# Pairing a minibinder with a peptidase strand

How does a small protein take hold of an exposed β-strand? The strand's backbone needs hydrogen-bond partners, while the side chains around it, some oily and some charged, each ask for a different kind of neighbor. We meet this problem in a bacterial peptidase A2 domain-containing protein, approached by a 90-residue minibinder. All structures and binding effects here are predicted by computation, and none is measured in a laboratory.

The target sequence: MPRNWASFPSFSLPVISLRVGGTIVRALVDTGASQSLVDPRLVKQLDLEREGLGWIVGIQTVPIQVPLVTVRGAAIGRCPLKPFKAGIIDLTNLRIGVQLVLGVNAFRGYRLQFNFAQGKLYLLS

The starting binder: MFNKGFLSKEEVAEILYLLARPLNPHQKVIYYDENGEEVSKEEFLDKRDGVEILNLVINISEDGNTKDFEVEVRLKSGRVIKLRGRVEWQ

Computed backbone of the complex, before any changes:
Amino acid sequence: MPRNWASFPSFSLPVISLRVGGTIVRALVDTGASQSLVDPRLVKQLDLEREGLGWIVGIQTVPIQVPLVTVRGAAIGRCPLKPFKAGIIDLTNLRIGVQLVLGVNAFRGYRLQFNFAQGKLYLLS
Amino acid sequence: MFNKGFLSKEEVAEILYLLARPLNPHQKVIYYDENGEEVSKEEFLDKRDGVEILNLVINISEDGNTKDFEVEVRLKSGRVIKLRGRVEWQ
């Protein structure tokens, strides 16, 4: 059975390493967010094309409009994610070293299991 | 972000907020007790004080508009229980 999990530090924020095409990306899994976010440096590294604008709700209640891309070829372990849209925004202000935030839209129709003692996030179908 | 071992109900609430919170003001969280009966958030959390969180399972609907969660916890007694909630539009 192909590996269906990624590691994160035990009893900590679920920051994982995730394959996107041929690149390993550090991502925060944030199932409390409806929309995924991607750092502009990763957009450049992956050569993603902008596909118009979208709205995200920032820390403040005022929505902001950001450029969108589609992230394709992402996988947790060897289990592929469906393509998902992400808003381009500078993520260095989070100060957790991630280039990608995976919101609910990256996991539509999936079941996730966070095992905090093992520090593993499982993608279940 | 949180300590190994037993957590206060405030720490449990923080984990649930991070991973299972409503996605917008038009969504709500519905909490269930171990018998599947709807309970208040306060009653749900009162049973969590002094627990060890073992697993969190989140099911996300195909359209992304609802999610179910199950929290598996170990109580101070050593007993393991599962508790459930649901986040959905209005």

At the outset, binder residues 54 to 61 run antiparallel to target residues 109 to 116. The binder's N-terminus lies against the target's F11 to L13, and its first helix and the following loop meet the target's D30 to S34. Each step mutates the binder and compares the result with the running best, initially this starting design.

## L56R

Would you keep the L56R variant or drop it? Drop it; predicted binding suffers badly. The binder's L56 pairs its backbone with the target's F114 and rests against that residue's side chain. With arginine, no reliable bound arrangement emerges. Presumably a charged group is poorly tolerated on this hydrophobic patch.

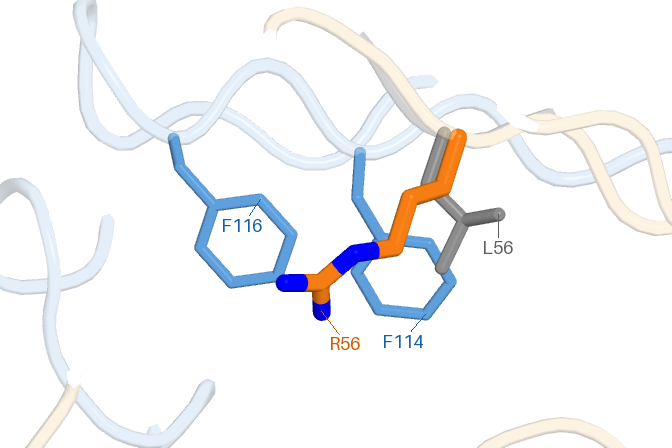
L56R beside the target's F114 and F116, with the old side chain gray, the new one orange and target residues blue. Each close-up shows one of several predicted models, with close polar atoms joined by dashes; a bond that most other predictions lack is treated as absent in the text.

## N55M

Is the interaction with the target likely to be reinforced by N55M? No, it is predicted to stay much as it is, so N55 remains. Asparagine hydrogen-bonds to the target's Q113, whereas methionine simply lies against it. The binder's L56 also gains contact with the target's F116, while L19 loses F114. The hydrogen bond appears replaceable.

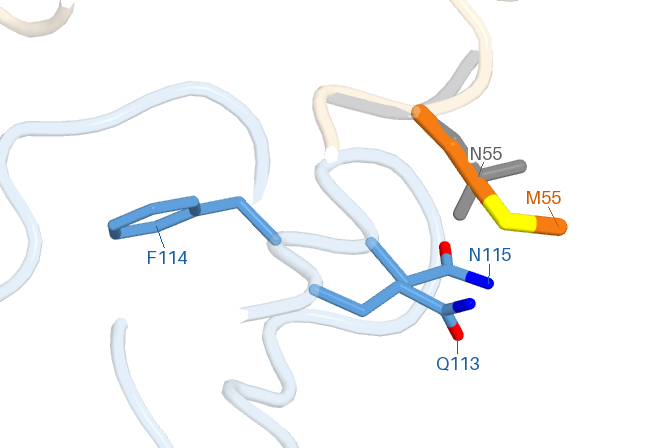
N55M with the target's Q113, F114 and N115.

## M1I

Which direction does the predicted affinity move with M1I? Nowhere to speak of, and we retain M1. Methionine leans on the target's S12 and L13, while isoleucine only grazes that loop. These contacts at the tip of the chain seem to contribute little.

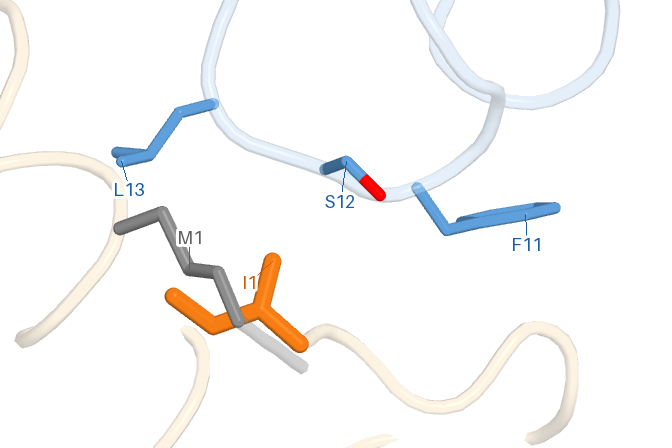
M1I near the target's F11, S12 and L13.

## E62D and K67T

Can you tell me whether E62D and K67T together affect binding? They don't appear to in the prediction, and neither is adopted. Position 62 gives up its salt bridge to the target's K82. Position 67 trades a hydrogen bond to the target's T31 backbone for contact with V104. The binder shifts, loosening its N-terminal contacts while its I60 reaches the target's L112 and its W89 reaches S34. Gains and losses may cancel.

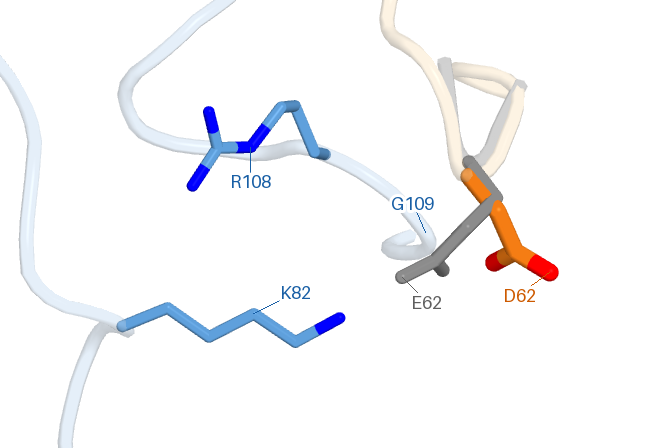
E62D with the target's K82, R108 and G109.

## L54V and I58W

Would you keep a variant carrying L54V and I58W? Drop it; computed binding falls sharply. The binder's L54 pairs its backbone with the target's F116, but valine loses that bond and merely brushes N115. Tryptophan at 58 preserves the pairing with the target's L112 and the contact with F114, and hydrogen-bonds to T31, where isoleucine only packs. A frayed strand end or crowding by the large ring could be responsible; this step cannot separate them.

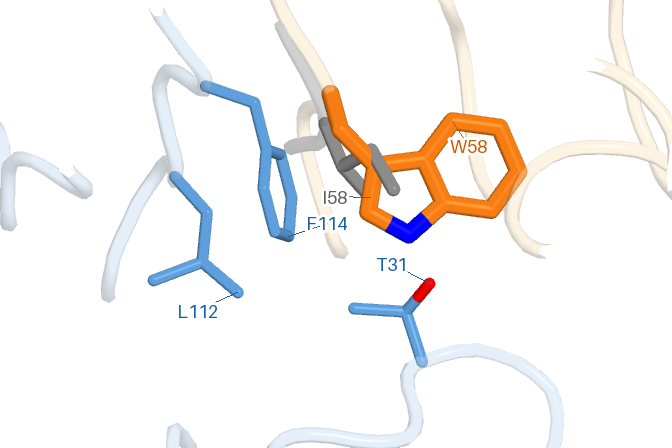
I58W among the target's T31, L112 and F114.

## N3K

Is N3K likely to reinforce the interaction? Yes, the prediction improves, and this becomes the running best. Asparagine has no lasting contact with the target, and lysine hardly touches its F11. Next door, the binder's F2 gains the target's L13 as M1 lets go of S12. The N-terminus may settle more favorably, but the lysine's own contacts do not explain the gain.

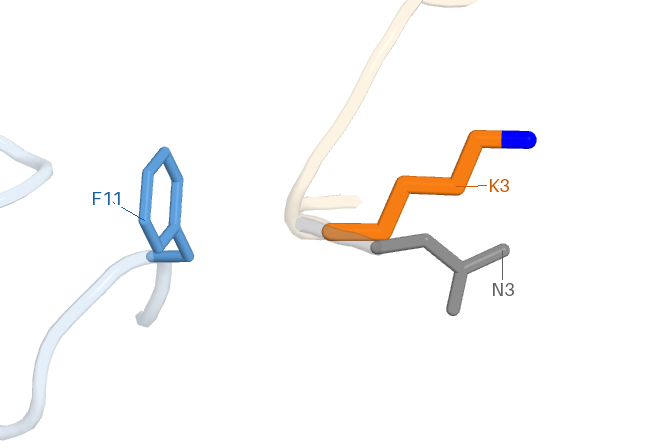
N3K near the target's F11.

## E62D

Which way does the expected affinity move with E62D alone, now alongside K3? Downward, so E62 stays. The shorter aspartate again loses the salt bridge to the target's K82 and only skims R108 and G109. A new hydrogen bond from the binder's N59 to the target's R111 accompanies the loss of V57's contact there. Glutamate's reach may matter, though the earlier neutral pairing with K67T suggests that this depends on context.

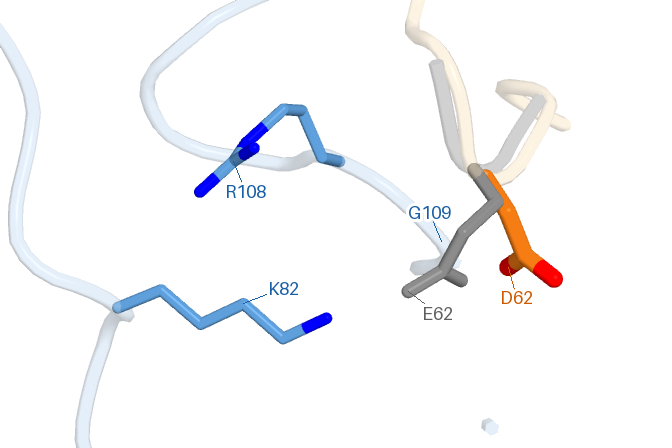
E62D beside the target's K82, R108 and G109.

## L19I and I60T

Do L19I and I60T together change how the binder binds? They seem to: modelled binding weakens, and we discard both. The binder docks differently. Position 19 leaves the target's T31 and F114 for F116. Position 60 abandons the target's V104 and F107 and its backbone bonds to G109 and Y110, touching T31 and pairing with L112 instead. The strand appears to slip out of register, though we cannot pin that on either mutation.

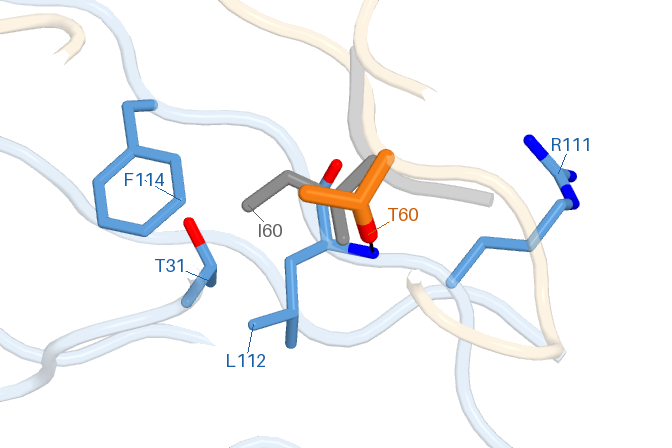
I60T, with the old binder laid onto the new pose, beside the target's T31, R111, L112 and F114.

## I58Q and I60T

Would you keep I58Q combined with I60T, or drop the pair? Drop it; predicted binding is far poorer. Both positions hold on to their backbone bonds, and glutamine even hydrogen-bonds to the target's T31 while still touching F114. Threonine keeps the target's V104 but loses F107, and the binder's L19 and L23 each shed a contact. Backbone pairing, it seems, cannot make up for two polar side chains on a hydrophobic surface.

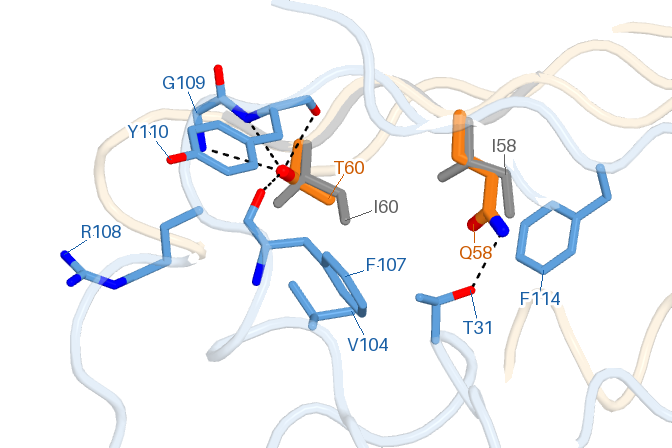
I58Q and I60T with target residues including T31, V104, F107 and F114.

## S61D

Is S61D likely to strengthen the interaction? Yes, computed binding improves, and D61 joins K3 in the running best. Serine and aspartate make the same backbone bond to the target's G109, so the visible changes lie elsewhere. The binder's K3 and L18 gain backbone bonds to the target's F11 and G32 respectively, and its E52 meets F11. Losses include the salt bridge from the binder's R21 to the target's D30. A negative charge might suit the target's nearby R108 and R111, but no salt bridge supports that guess.

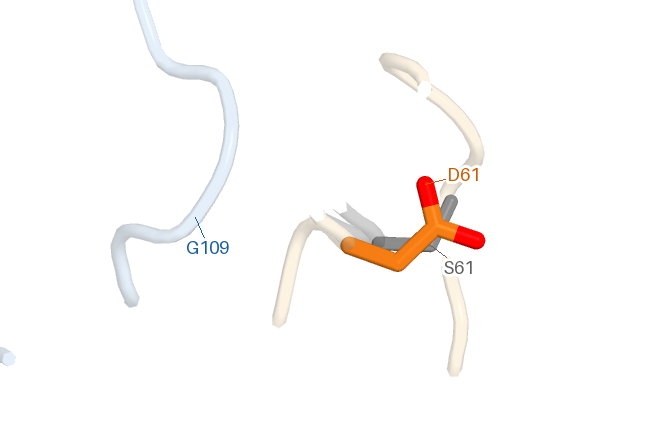
S61D beside the target's G109.

## I60V

Which direction does the predicted affinity take with I60V? Downward, and we retain isoleucine. In the running best, I60 touches the target's V104, F107 and L112. Valine, one carbon smaller, keeps the first two and the backbone bonds but no longer reaches L112. It probably leaves this hydrophobic hollow underfilled.

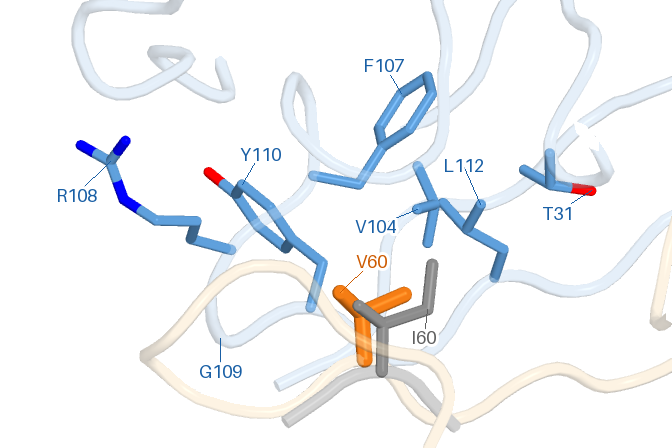
I60V among target residues including V104, F107 and L112.

## L18F and T66I

Can you tell me whether L18F and T66I affect binding? They seem to: predicted binding improves, and both enter the running best. Phenylalanine keeps leucine's backbone bond to the target's G32 and adds packing against L13, L28 and D30. Position 66 remains peripheral, grazing the target's V104 before and T31 as well afterward, while the binder's I58 loses contact with T31. The ring's broader coverage is the plausible cause, but neither mutation is tested alone.

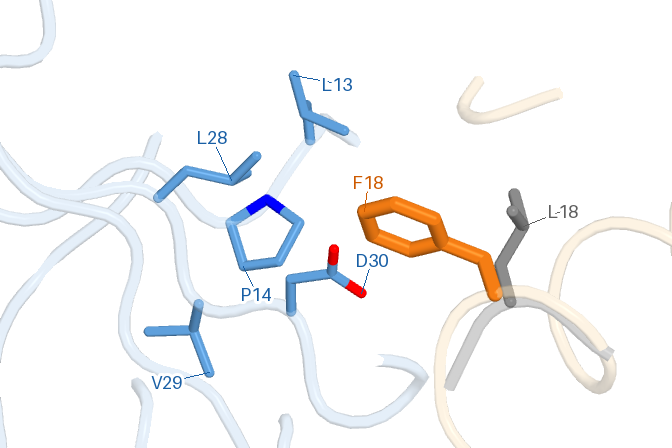
L18F with the target's L13, P14, L28, V29 and D30.

## D61E

Would you keep the D61E variant or drop it? Either way, predicted binding scarcely shifts, so D61 stays. Both acids make the backbone bond to the target's G109. The binder's I58 regains the target's T31 and its E62 touches G109, without evident benefit. If charge helps here, side-chain length seems unimportant.

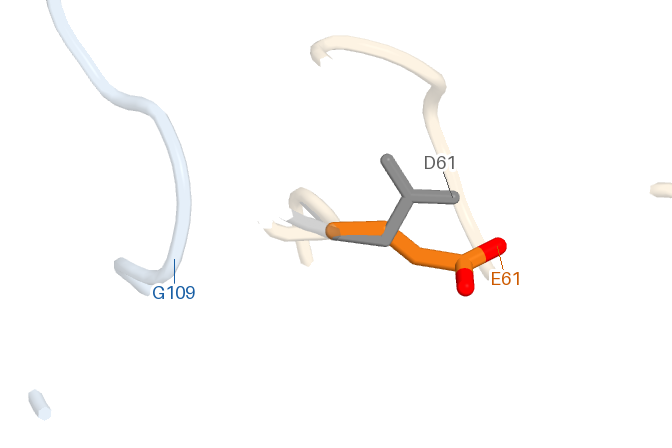
D61E beside the target's G109.

## N59E

Is the interaction likely to be reinforced by N59E? No, it is expected to remain about the same, and we keep N59. Glutamate lies against the target's R111 just as asparagine does, without forming a salt bridge. The only addition is contact between the binder's L54 and the target's F11. Placing opposite charges side by side does not guarantee a gain.

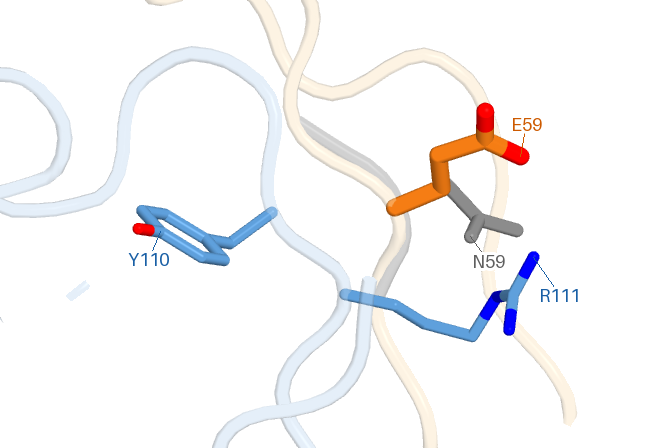
N59E with the target's Y110 and R111.

## K3R

Where does the computed affinity go with K3R? Downward, so lysine remains. K3 by now forms a backbone bond with the target's F11, whereas arginine makes only glancing contact. The binder's F2 also loses the target's P14, although V57 regains R111. Both side chains are positive, so the placement of the loop may matter more than charge.

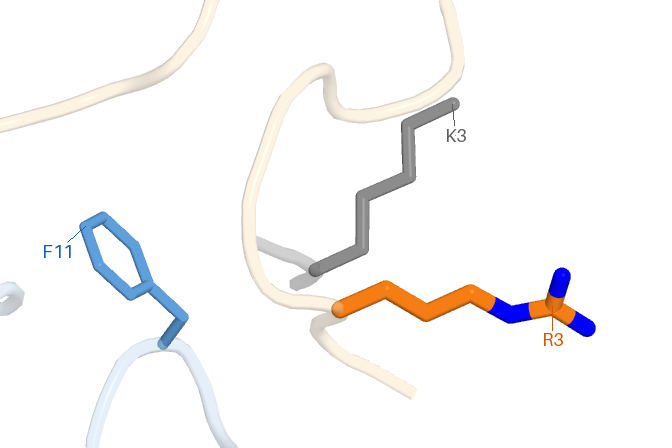
K3R near the target's F11.

## F2Y and V57I

Do F2Y and V57I alter binding? They seem to: the modelled interaction weakens, and neither is kept. Tyrosine retains phenylalanine's contacts with the target's S12, L13 and F116 but swaps P14 for F11, while the binder's F18 picks up P14. Position 57 touches the target's Q113 with either side chain. These small changes offer no clear explanation and single out neither mutation.

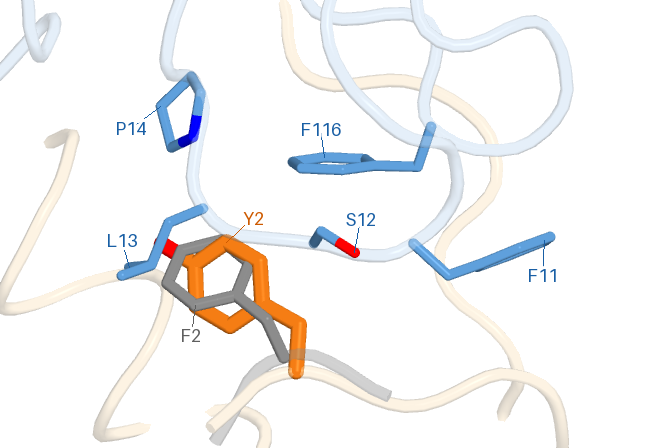
F2Y among the target's F11, S12, L13, P14 and F116.

## I60Y

Would you keep the I60Y variant or drop it? Either way, predicted binding is about level, so I60 stays. Tyrosine still reaches the target's V104 and L112 but loses F107 and the backbone bonds to G109 and Y110; the binder's D61 also parts from G109. At the strand's other end, the binder's L54 gains a backbone bond to the target's A117 and contact with F11, which may compensate.

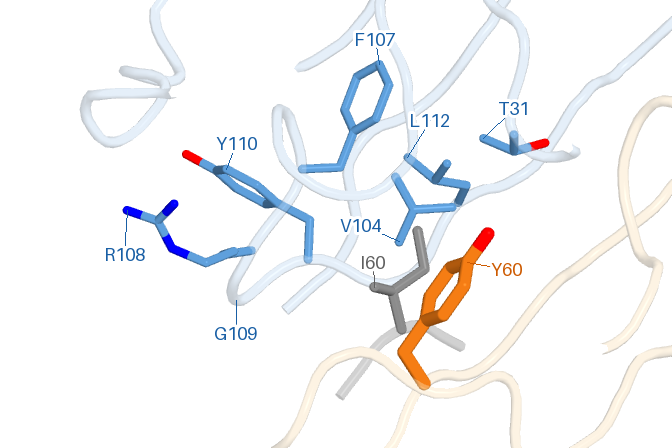
I60Y among target residues including V104, F107, G109, Y110 and L112.

## What this target wants from a binder

The best design overall carries N3K, L18F, S61D and T66I. It is predicted to bind far better than the starting design, with a confidently modelled interface.

Its sequence: MFKKGFLSKEEVAEILYFLARPLNPHQKVIYYDENGEEVSKEEFLDKRDGVEILNLVINIDEDGNIKDFEVEVRLKSGRVIKLRGRVEWQ

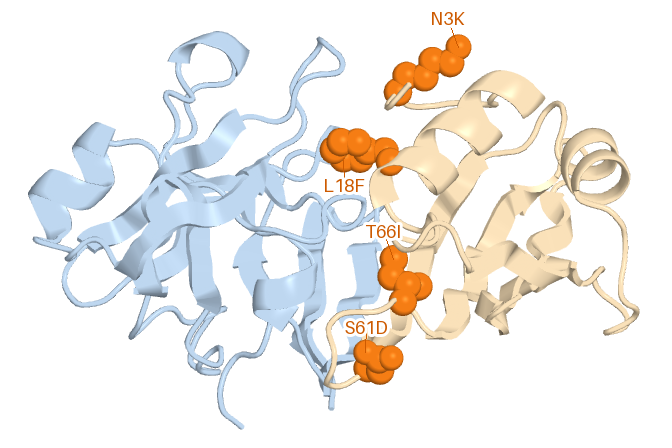
The final complex, with the target pale blue, the binder pale orange and side chains that differ from the start as orange spheres.

The predictions favor a binder strand paired with the target from G109 to F116, through binder positions 54, 56, 58, 60 and 61. They favor hydrophobic side chains along it: L56 and I58 against the target's F114, and at 60 a residue large enough to reach both V104 and L112, with isoleucine preserving the backbone pairing too. Positions 55 and 59, facing the target's Q113 and R111, appear more forgiving.

Around that strand, the predictions favor the binder's F2 and K3 on the target's F11 to P14 loop, and F18, tested only with I66, over the target's L13 and L28. They also prefer either acid at binder position 61, and glutamate over aspartate at 62.

The changes to avoid, on these predictions, are arginine at 56 or 3, valine at 60, and polar residues at 58 and 60 together. The pairs L54V with I58W, L19I with I60T, and F2Y with V57I are also disfavored. Above all, the modelled interface prefers backbone pairing backed by well-fitted hydrophobic side chains.